# Minibinder edits against a Bacteroidota/Chlorobiota translational machinery protein

The target was a translational machinery protein from the Bacteroidota/Chlorobiota group.

Target sequence: MIAGKKMGIWLDHSSAHITIFEAEPAATQDLESTKINHSNDHGSSGNENITNNKDQSKQAEYYKKLAELIKNYDEVLLFGPTDAKLELCNVLKADHHFDNIKIDVLSTDKMTENQEHAFVAAHFSK

Starting binder: NLSEDALELIEVFAAAYARNGGNEQIYREFLAYVRSEGLSEEELEEVKREFMRRFEELMEKKRSQ

Predicted structure:
């Protein structure tokens, strides 16, 4: 029984919150969430150490990690308040490994975890 | 008399609706989701009214910036 694998990612330039959408086979629909922080070695300390105008290599690593997760899914929703979602979308579009993955992008404000789960569920339950 | 959960959903979806230029897909996804929760037609109409009220409030706020 193959439903496409579906995932929503709320992200900004600092962190990503991943919500996996799985259709309920019998009783309750379960959503899993994972958080990925984008920081050098000590995400909580901020950036006292390596600050230049753009930390391009660190940002590229952040997007590369997200892309590796996305690779395993058939449909992905990227959402969030900053341009990070568009930057990641561009990274994915430049890589043919992602040609068969449906990617939607929506601009949203910061949300609570419960709101993220509902937003993802509504998007994929159509 | 909308539940706290319904009010939280309205908040996030109306804000997303406003940020994406009144994207009709967001509104349709919202309505389908809340309808799947088993609301009566009367409850659904109340949800629609509150959604639009919040959207208009957010648009008015943007204009006064």
């Amino acid at each position: 029984m193959i439903a496409g694998k579906k995932m929503g990612i709320w992200l900004d330039h600092s962190s990503a919150h991943i919500t996996i959408f799985e259709a309920e086979p019998a009783a309750t629909q379960d959503l899993e969430s994972t958080k990925i922080n984008h920081s050098n070695d000590h995400g909580s300390s901020g950036n006292e150490n390596i600050t230049n105008n753009k930390d391009q290599s660190k940002q590229a690593e952040y997007y590369k990690k997200l892309a590796e997760l996305i690779k395993n899914y058939d449909e992905v929703l990227l959402f969030g308040p900053t341009d990070a979602k568009l930057e990641l979308c561009n990274v994915l579009k430049a890589d043919h490994h992602f040609d068969n993955i449906k990617i939607d992008v929506l601009s949203t404000d910061k949300m609570t975890e419960n709101q993220e789960h509902a937003f993802v569920a509504a998007h994929f339950s159509k | 008399n909308l539940s706290e959960d319904a009010l939280e959903l309205i908040e996030v979806f109306a804000a997303a609706y406003a940020r994406n230029g009144g994207n009709e897909q967001i509104y349709r996804e919202f309505l389908a989701y809340v309808r799947s929760e088993g609301l009566s037609e009367e409850e659904l109409e109340e949800v629609k009214r509150e959604f639009m009220r919040r959207f208009e409030e957010l648009m008015e706020k943007k204009r006064s910036q």

Every binding outcome here was computed from a predicted structure, and neither structures nor outcomes were measured.

## Trial 1: Val12→Phe/Arg28→Glu/Tyr33→Ala

In the starting binder, Val12 on helix 1 rested against target Met111 and Gln115. On helix 2, Tyr33 covered target Ala118 and Ala122, while Arg28 had no lasting contact. The variant was far less likely to bind, by the model, and could not be placed reliably. Removing the tyrosine ring may have uncovered the two target alanines, though the edits were not separated.

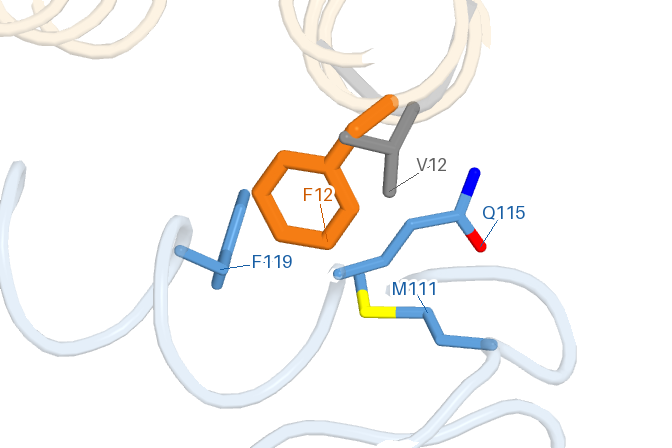
Val12→Phe overlaid on the earlier pose, with the old side chain gray, the new one orange, and target Met111, Gln115 and Phe119 blue. Dashes in these pictures mark polar contacts in a single prediction; the text goes by what most predictions agree on, which may be fewer bonds.

## Trial 2: Glu8→Asp/Ala16→Gln

Both edits fell on binder helix 1, where Glu8 grazed target Gln115 and Ala16 sat against target Phe119. In silico, the pair greatly underperformed the starting design. No dependable binding mode emerged, possibly because glutamine was too long and polar for a space that suited a methyl group.

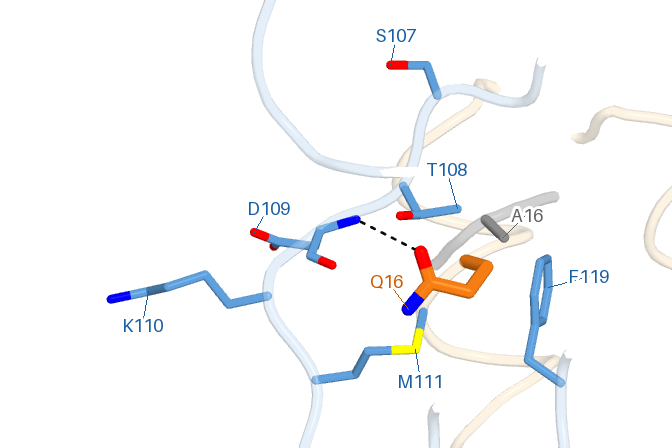
Ala16→Gln beside target Phe119 and the stretch from Ser107 to Met111.

## Trial 3: Glu8→Asp/Val12→Phe

This trial shortened binder Glu8, at the edge of target Gln115, and enlarged Val12, which touched target Met111 and Gln115. It outperformed the starting design in silico and became the current lead, carrying both edits forward.

Asp8 hydrogen-bonded to target Gln115, and Phe12 kept valine's contacts while also reaching target Phe119. The added hydrogen bond, the wider hydrophobic contact or both could have helped. Since each edit had appeared in an earlier setback, those losses more likely came from the accompanying changes.

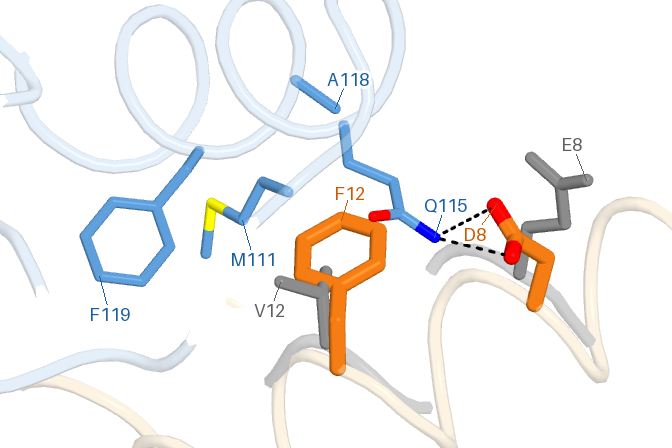
Glu8→Asp/Val12→Phe with target Met111, Gln115, Ala118 and Phe119.

## Trial 4: Glu29→Leu/Tyr33→Gly

On binder helix 2, Glu29 lay against target Ala122 and His123 and hydrogen-bonded to the histidine. Tyr33 spanned target Ala118, Ala121 and Ala122. By the model, binding was much less likely than for the current lead, and the binder's position was uncertain. Leucine's side chain cannot hydrogen-bond, while glycine removes the ring and tends to loosen a helix, so either edit could have hurt.

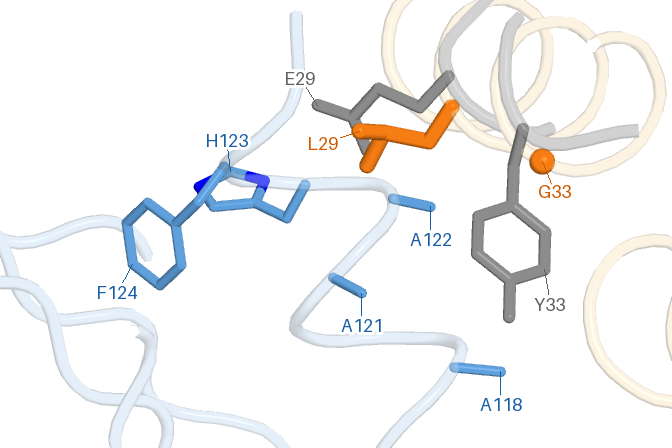
Glu29→Leu/Tyr33→Gly superimposed on the earlier pose, near target Ala118, Ala121, Ala122 and His123.

## Trial 5: Asp8→Ser/Asn23→Tyr

Binder Asp8 held a hydrogen bond to target Gln115, and Asn23, in a binder loop, brushed target Leu106. Replacing them produced a design that underperformed the current lead by a wide margin in silico. Yet Ser8 still bonded to Gln115, with a backbone hydrogen bond as well, and Tyr23 settled onto Leu106. These contacts did not explain the loss.

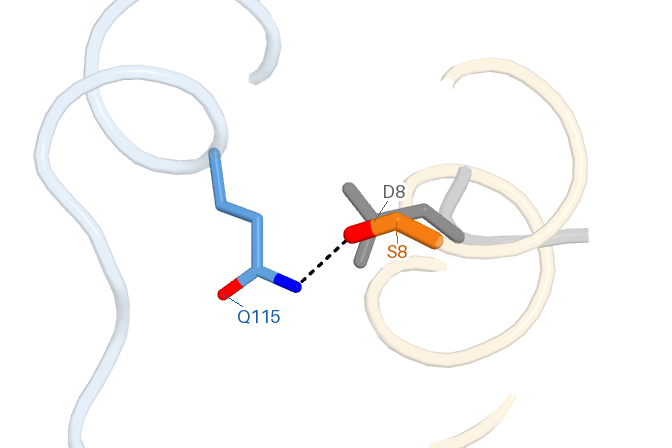
Asp8→Ser next to target Gln115.

## Trial 6: Phe12→Asn/Glu29→Leu/Tyr33→Phe

Three binder contacts changed together: Phe12 with target Met111, Gln115 and Phe119; Glu29 with target Ala122 and His123; and Tyr33 with the three target alanines. The model rated this variant far less likely to bind than the current lead and found no convincing placement. Position 33 lost only a hydroxyl, so the small polar residue at 12 and the missing carboxylate at 29 seemed the likelier causes.

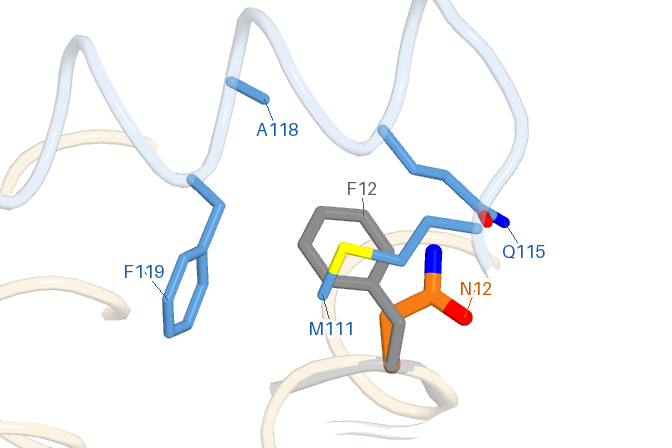
Phe12→Asn laid onto the earlier pose, with target Met111, Gln115, Ala118 and Phe119.

## Trial 7: Phe12→Leu/Ala15→Asn

On binder helix 1, Phe12 bridged target Met111, Gln115 and Phe119, and Ala15 only just reached target Asp109. The result was about as likely to bind as the current lead, by the model, and neither edit was kept.

Leu12 touched the same three residues, and Asn15 remained peripheral. Binder Arg19 also no longer sat near the like charge of target Lys85. Position 12 appeared to need hydrophobic reach more than an aromatic ring.

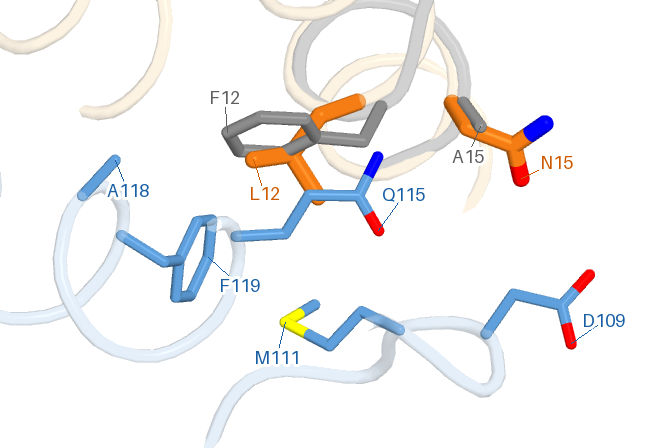
Phe12→Leu/Ala15→Asn with target Asp109, Met111, Gln115 and Phe119.

## Trial 8: Ala32→Arg/Glu42→Arg/Lys62→Arg

Arginine replaced Ala32 on binder helix 2 and Glu42 and Lys62 on helix 3, none of which had a persistent target contact. This design outperformed the current lead in silico and took its place, with all three edits retained.

Arg32 hydrogen-bonded to the backbone of target Ser125 and lay against target Lys126, while the other two made no stable contact. The close approach of binder Arg19 to target Lys85 was again absent. Arginine's length plausibly let position 32 extend the interface to the end of the target chain, although the helix 3 edits may have contributed.

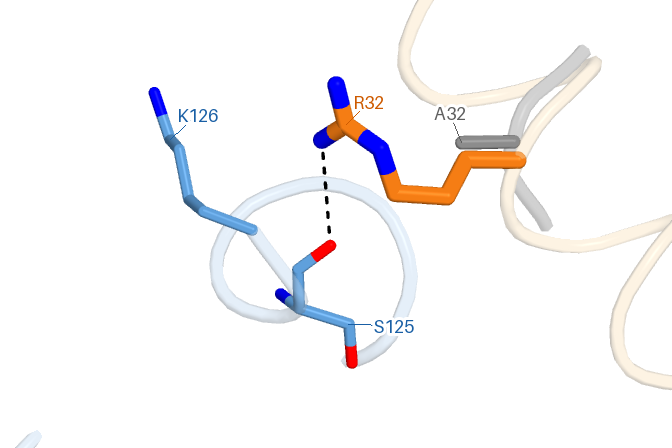
Ala32→Arg with target Ser125 and Lys126.

## Trial 9: Asp5→Val/Phe55→Tyr

Neither Asp5 on binder helix 1 nor Phe55 on helix 3 consistently touched the target. With both replaced, the design was more likely to bind, by the model, and became the current lead. Val5 and Tyr55 formed no regular target contacts either, leaving the gain unexplained. An indirect effect on the binder's fold or charge was possible.

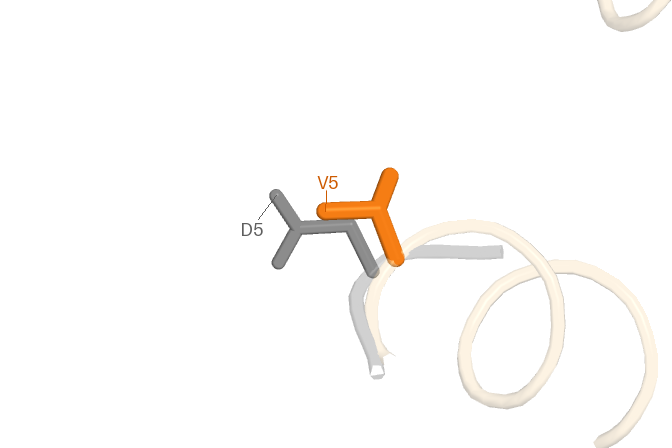
Asp5→Val, with no target residue close enough to be drawn.

## Trial 10: Ala16→Gln/Tyr33→Ala/Leu39→Val

Binder Ala16 touched target Phe119, Tyr33 covered the three target alanines, and Leu39 lay in a binder loop outside the interface. The combination severely underperformed the current lead in silico and had no well-defined pose. Crowding at 16 and lost packing at 33 were both plausible, echoing the first two trials.

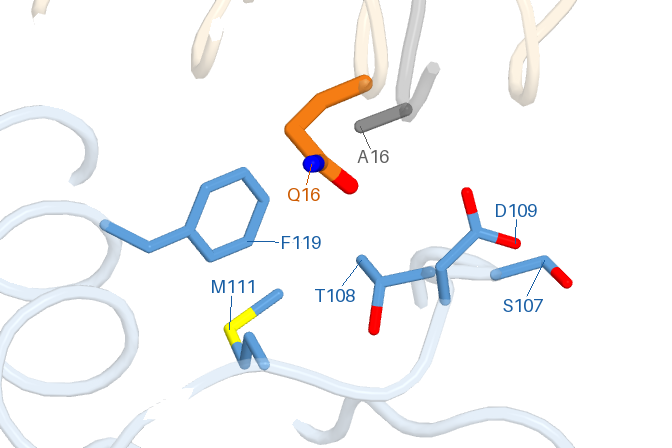
Ala16→Gln among target Ser107, Thr108, Asp109, Met111 and Phe119.

## Trial 11: Asp8→His/Asn20→Ile/Glu29→Tyr

Each replaced binder residue made a hydrogen bond: Asp8 to target Gln115, Asn20 on helix 1 to the backbone of target Ser107, and Glu29 to target His123. Binding became far less likely than for the current lead, by the model, and no trustworthy complex was predicted. Isoleucine lacks asparagine's amide, and the two rings differ from carboxylates in shape and charge, so several polar links may have broken at once.

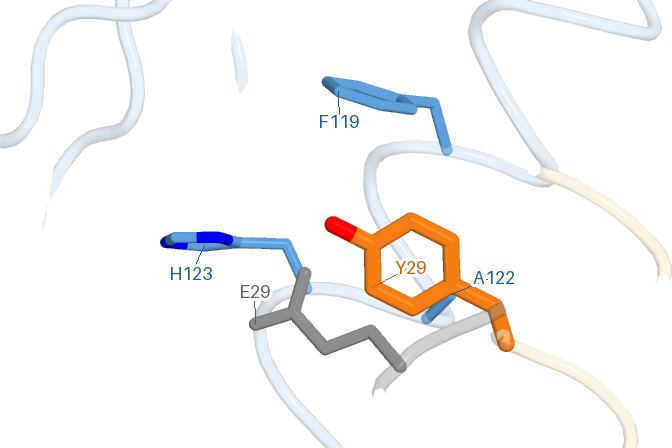
Glu29→Tyr near target Phe119, Ala122 and His123.

## Trial 12: Ala16→Gln/Glu29→Met

These edits altered binder Ala16, against target Phe119, and Glu29, against target Ala122 and His123. In silico, the variant heavily underperformed the current lead. Its docking was too uncertain to assign contacts. Methionine has roughly glutamate's length without its charge, so a lost polar bond may have compounded crowding at 16.

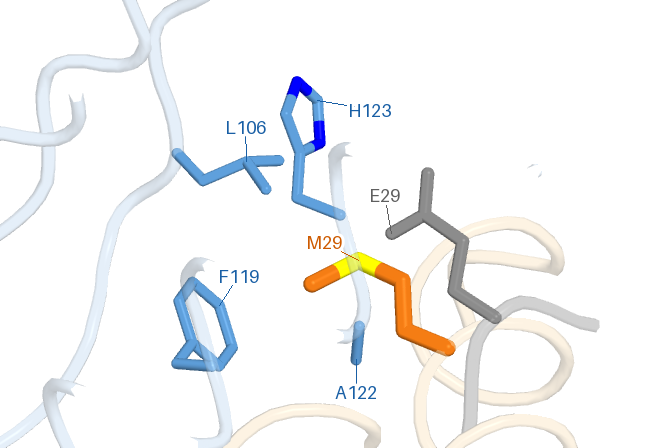
Glu29→Met with target Leu106, Phe119, Ala122 and His123.

## Trial 13: Ala16→Gln/Gln25→Glu

Binder Ala16, the neighbor of target Phe119, changed along with Gln25, which skimmed target His123 from helix 2. The model judged the design much less likely to bind than the current lead and left its orientation unresolved. Because Gln25 made so little contact, suspicion fell mainly on Gln16, although the added negative charge could also have mattered.

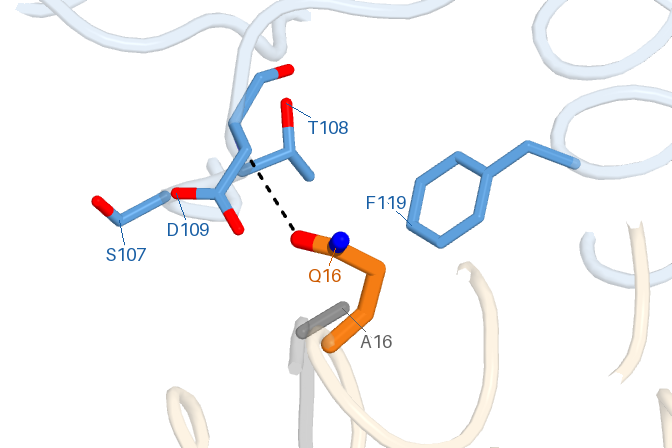
Ala16→Gln with target Ser107, Thr108, Asp109 and Phe119.

## Trial 14: Ala16→His/Asn20→Leu/Glu29→Leu

In the binder, Ala16 met target Phe119, Asn20 bonded to the backbone of target Ser107, and Glu29 bonded to target His123. Their replacements greatly underperformed the current lead in silico, giving no credible arrangement. Histidine may have been too bulky at 16, and neither leucine could supply a side-chain hydrogen bond.

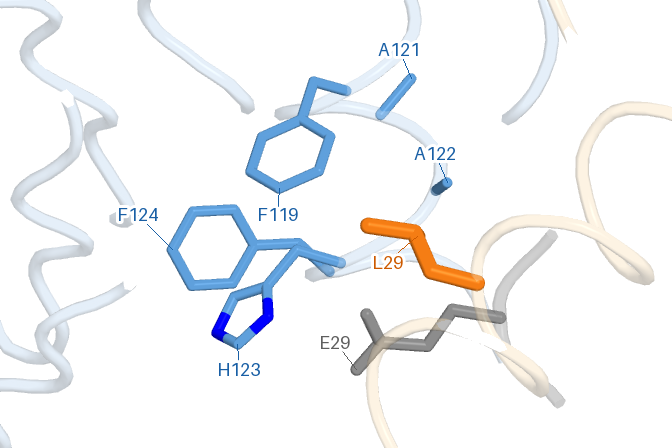
Glu29→Leu overlaid on the earlier pose, near target Phe119, Ala122 and His123.

## Trial 15: Ala16→Gln/Asn23→Ser/Lys61→Glu

Binder Ala16 rested on target Phe119, loop residue Asn23 lightly touched target Leu106, and Lys61 on helix 3 had no regular target partner. By the model, the edited binder was far less likely to bind than the current lead. Like every Gln16 variant before it, it lacked a reliable pose, strengthening the inference that this site had little spare room.

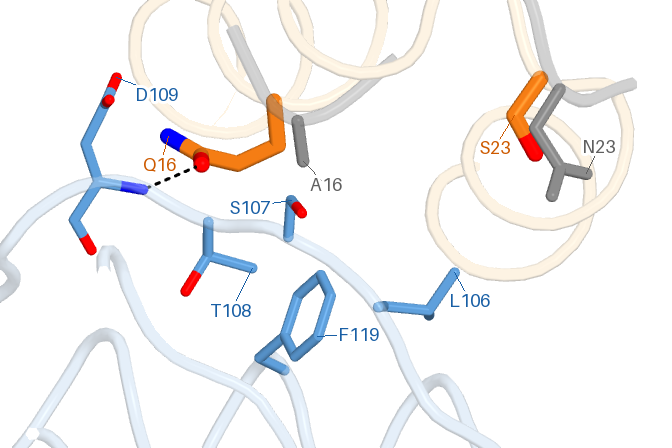
Ala16→Gln/Asn23→Ser with target Leu106 through Asp109 and Phe119.

## Trial 16: Gln25→Glu/Glu29→Met

Both residues faced target His123 from binder helix 2: Gln25 grazed it, while Glu29 hydrogen-bonded to it and also touched target Ala122. The pair underperformed the current lead by a large margin in silico.

Met29 contacted target Leu106, Phe119, Ala122 and His123, and binder Arg32 gained a hydrogen bond to the backbone of target Ala122. However, the bond to His123 was gone, and Glu25 sat near the like charge of target Asp104. Broader packing apparently could not offset the lost bond, the repulsion or both.

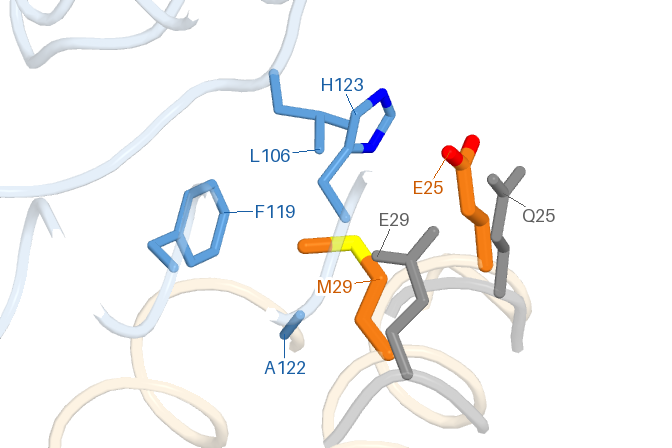
Gln25→Glu/Glu29→Met with target Leu106, Phe119, Ala122 and His123.

## Trial 17: Asn1→His/Glu29→Met

Asn1, at the binder's tip, had no sustained target contact, whereas Glu29 engaged target Ala122 and His123. The model made this design much less likely to bind than the current lead and could not position it with confidence. With the other edit outside the interface, loss of the glutamate's hydrogen bond was the likeliest cause.

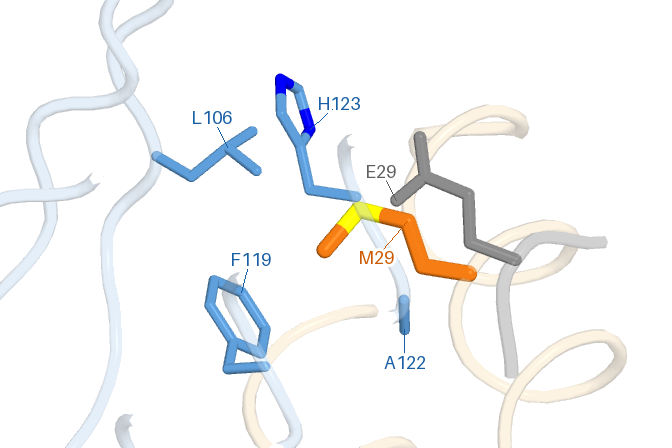
Glu29→Met beside target Leu106, Phe119, Ala122 and His123.

## Trial 18: Asp8→His/Leu9→Tyr

On binder helix 1, Asp8 touched and hydrogen-bonded to target Gln115, and Leu9 made glancing contact with target Ala118. In silico, the variant sharply underperformed the current lead. It adopted a different pose, with His8 brushing target Asn49 and Tyr9 lying against target Lys65 and hydrogen-bonding to it. The two larger side chains may have fitted the original site poorly.

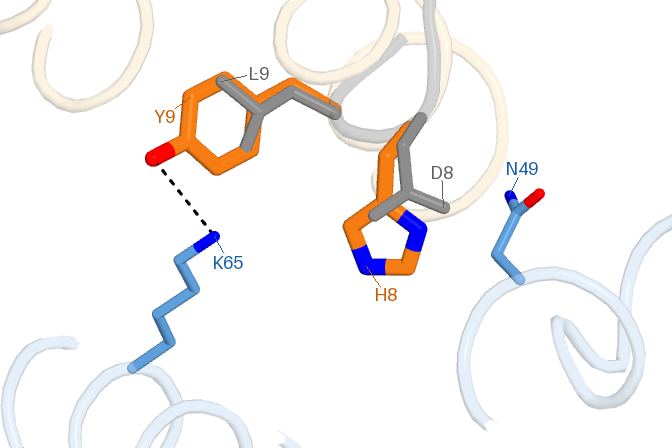
Asp8→His/Leu9→Tyr with target Asn49 and Lys65, the old binder laid onto the new pose.

## The final design and what the predictions favored

The best design came from trial 9 and carried Asp5→Val/Glu8→Asp/Val12→Phe/Ala32→Arg/Glu42→Arg/Phe55→Tyr/Lys62→Arg. By the model, it was far more likely to bind than the starting design, and its interface was predicted with confidence.

Final binder: NLSEVALDLIEFFAAAYARNGGNEQIYREFLRYVRSEGLSERELEEVKREFMRRYEELMEKRRSQ

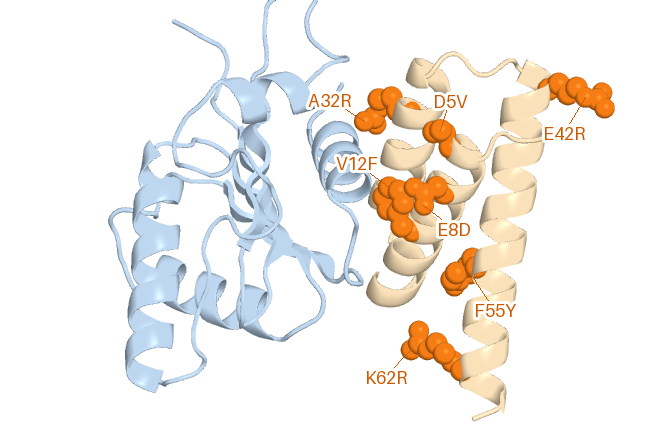
The final complex, with the target pale blue, the binder pale orange and side chains that differ from the start as orange spheres.

The predictions favored a hydrophobic center around target Phe119, formed by binder Phe12, Phe13 and Ala16. Position 12 suited a large nonpolar side chain, either phenylalanine or leucine, while 16 appeared to need a small one. From helix 2, Ile26 covered target Leu106, and Tyr33 laid its ring over target Ala118, Ala121 and Ala122.

Around that center, the favored design had hydrogen bonds from binder Asp8 to target Gln115, Asn20 to the target Ser107 backbone, Glu29 to target His123, and Arg32 to the target Ser125 backbone. Binder Arg19, never edited, formed a salt bridge with target Asp109 and bonded to target Ser107 and the Pro81 backbone, though it lay near target Lys85 again in the final complex.

Because edits always came in groups, the preferences at single positions remained inferences. The predictions disfavored designs that enlarged binder Ala16, stripped the ring from Tyr33, put a small polar residue at 12, made Asn20 hydrophobic, or gave up the carboxylate at 8 or 29.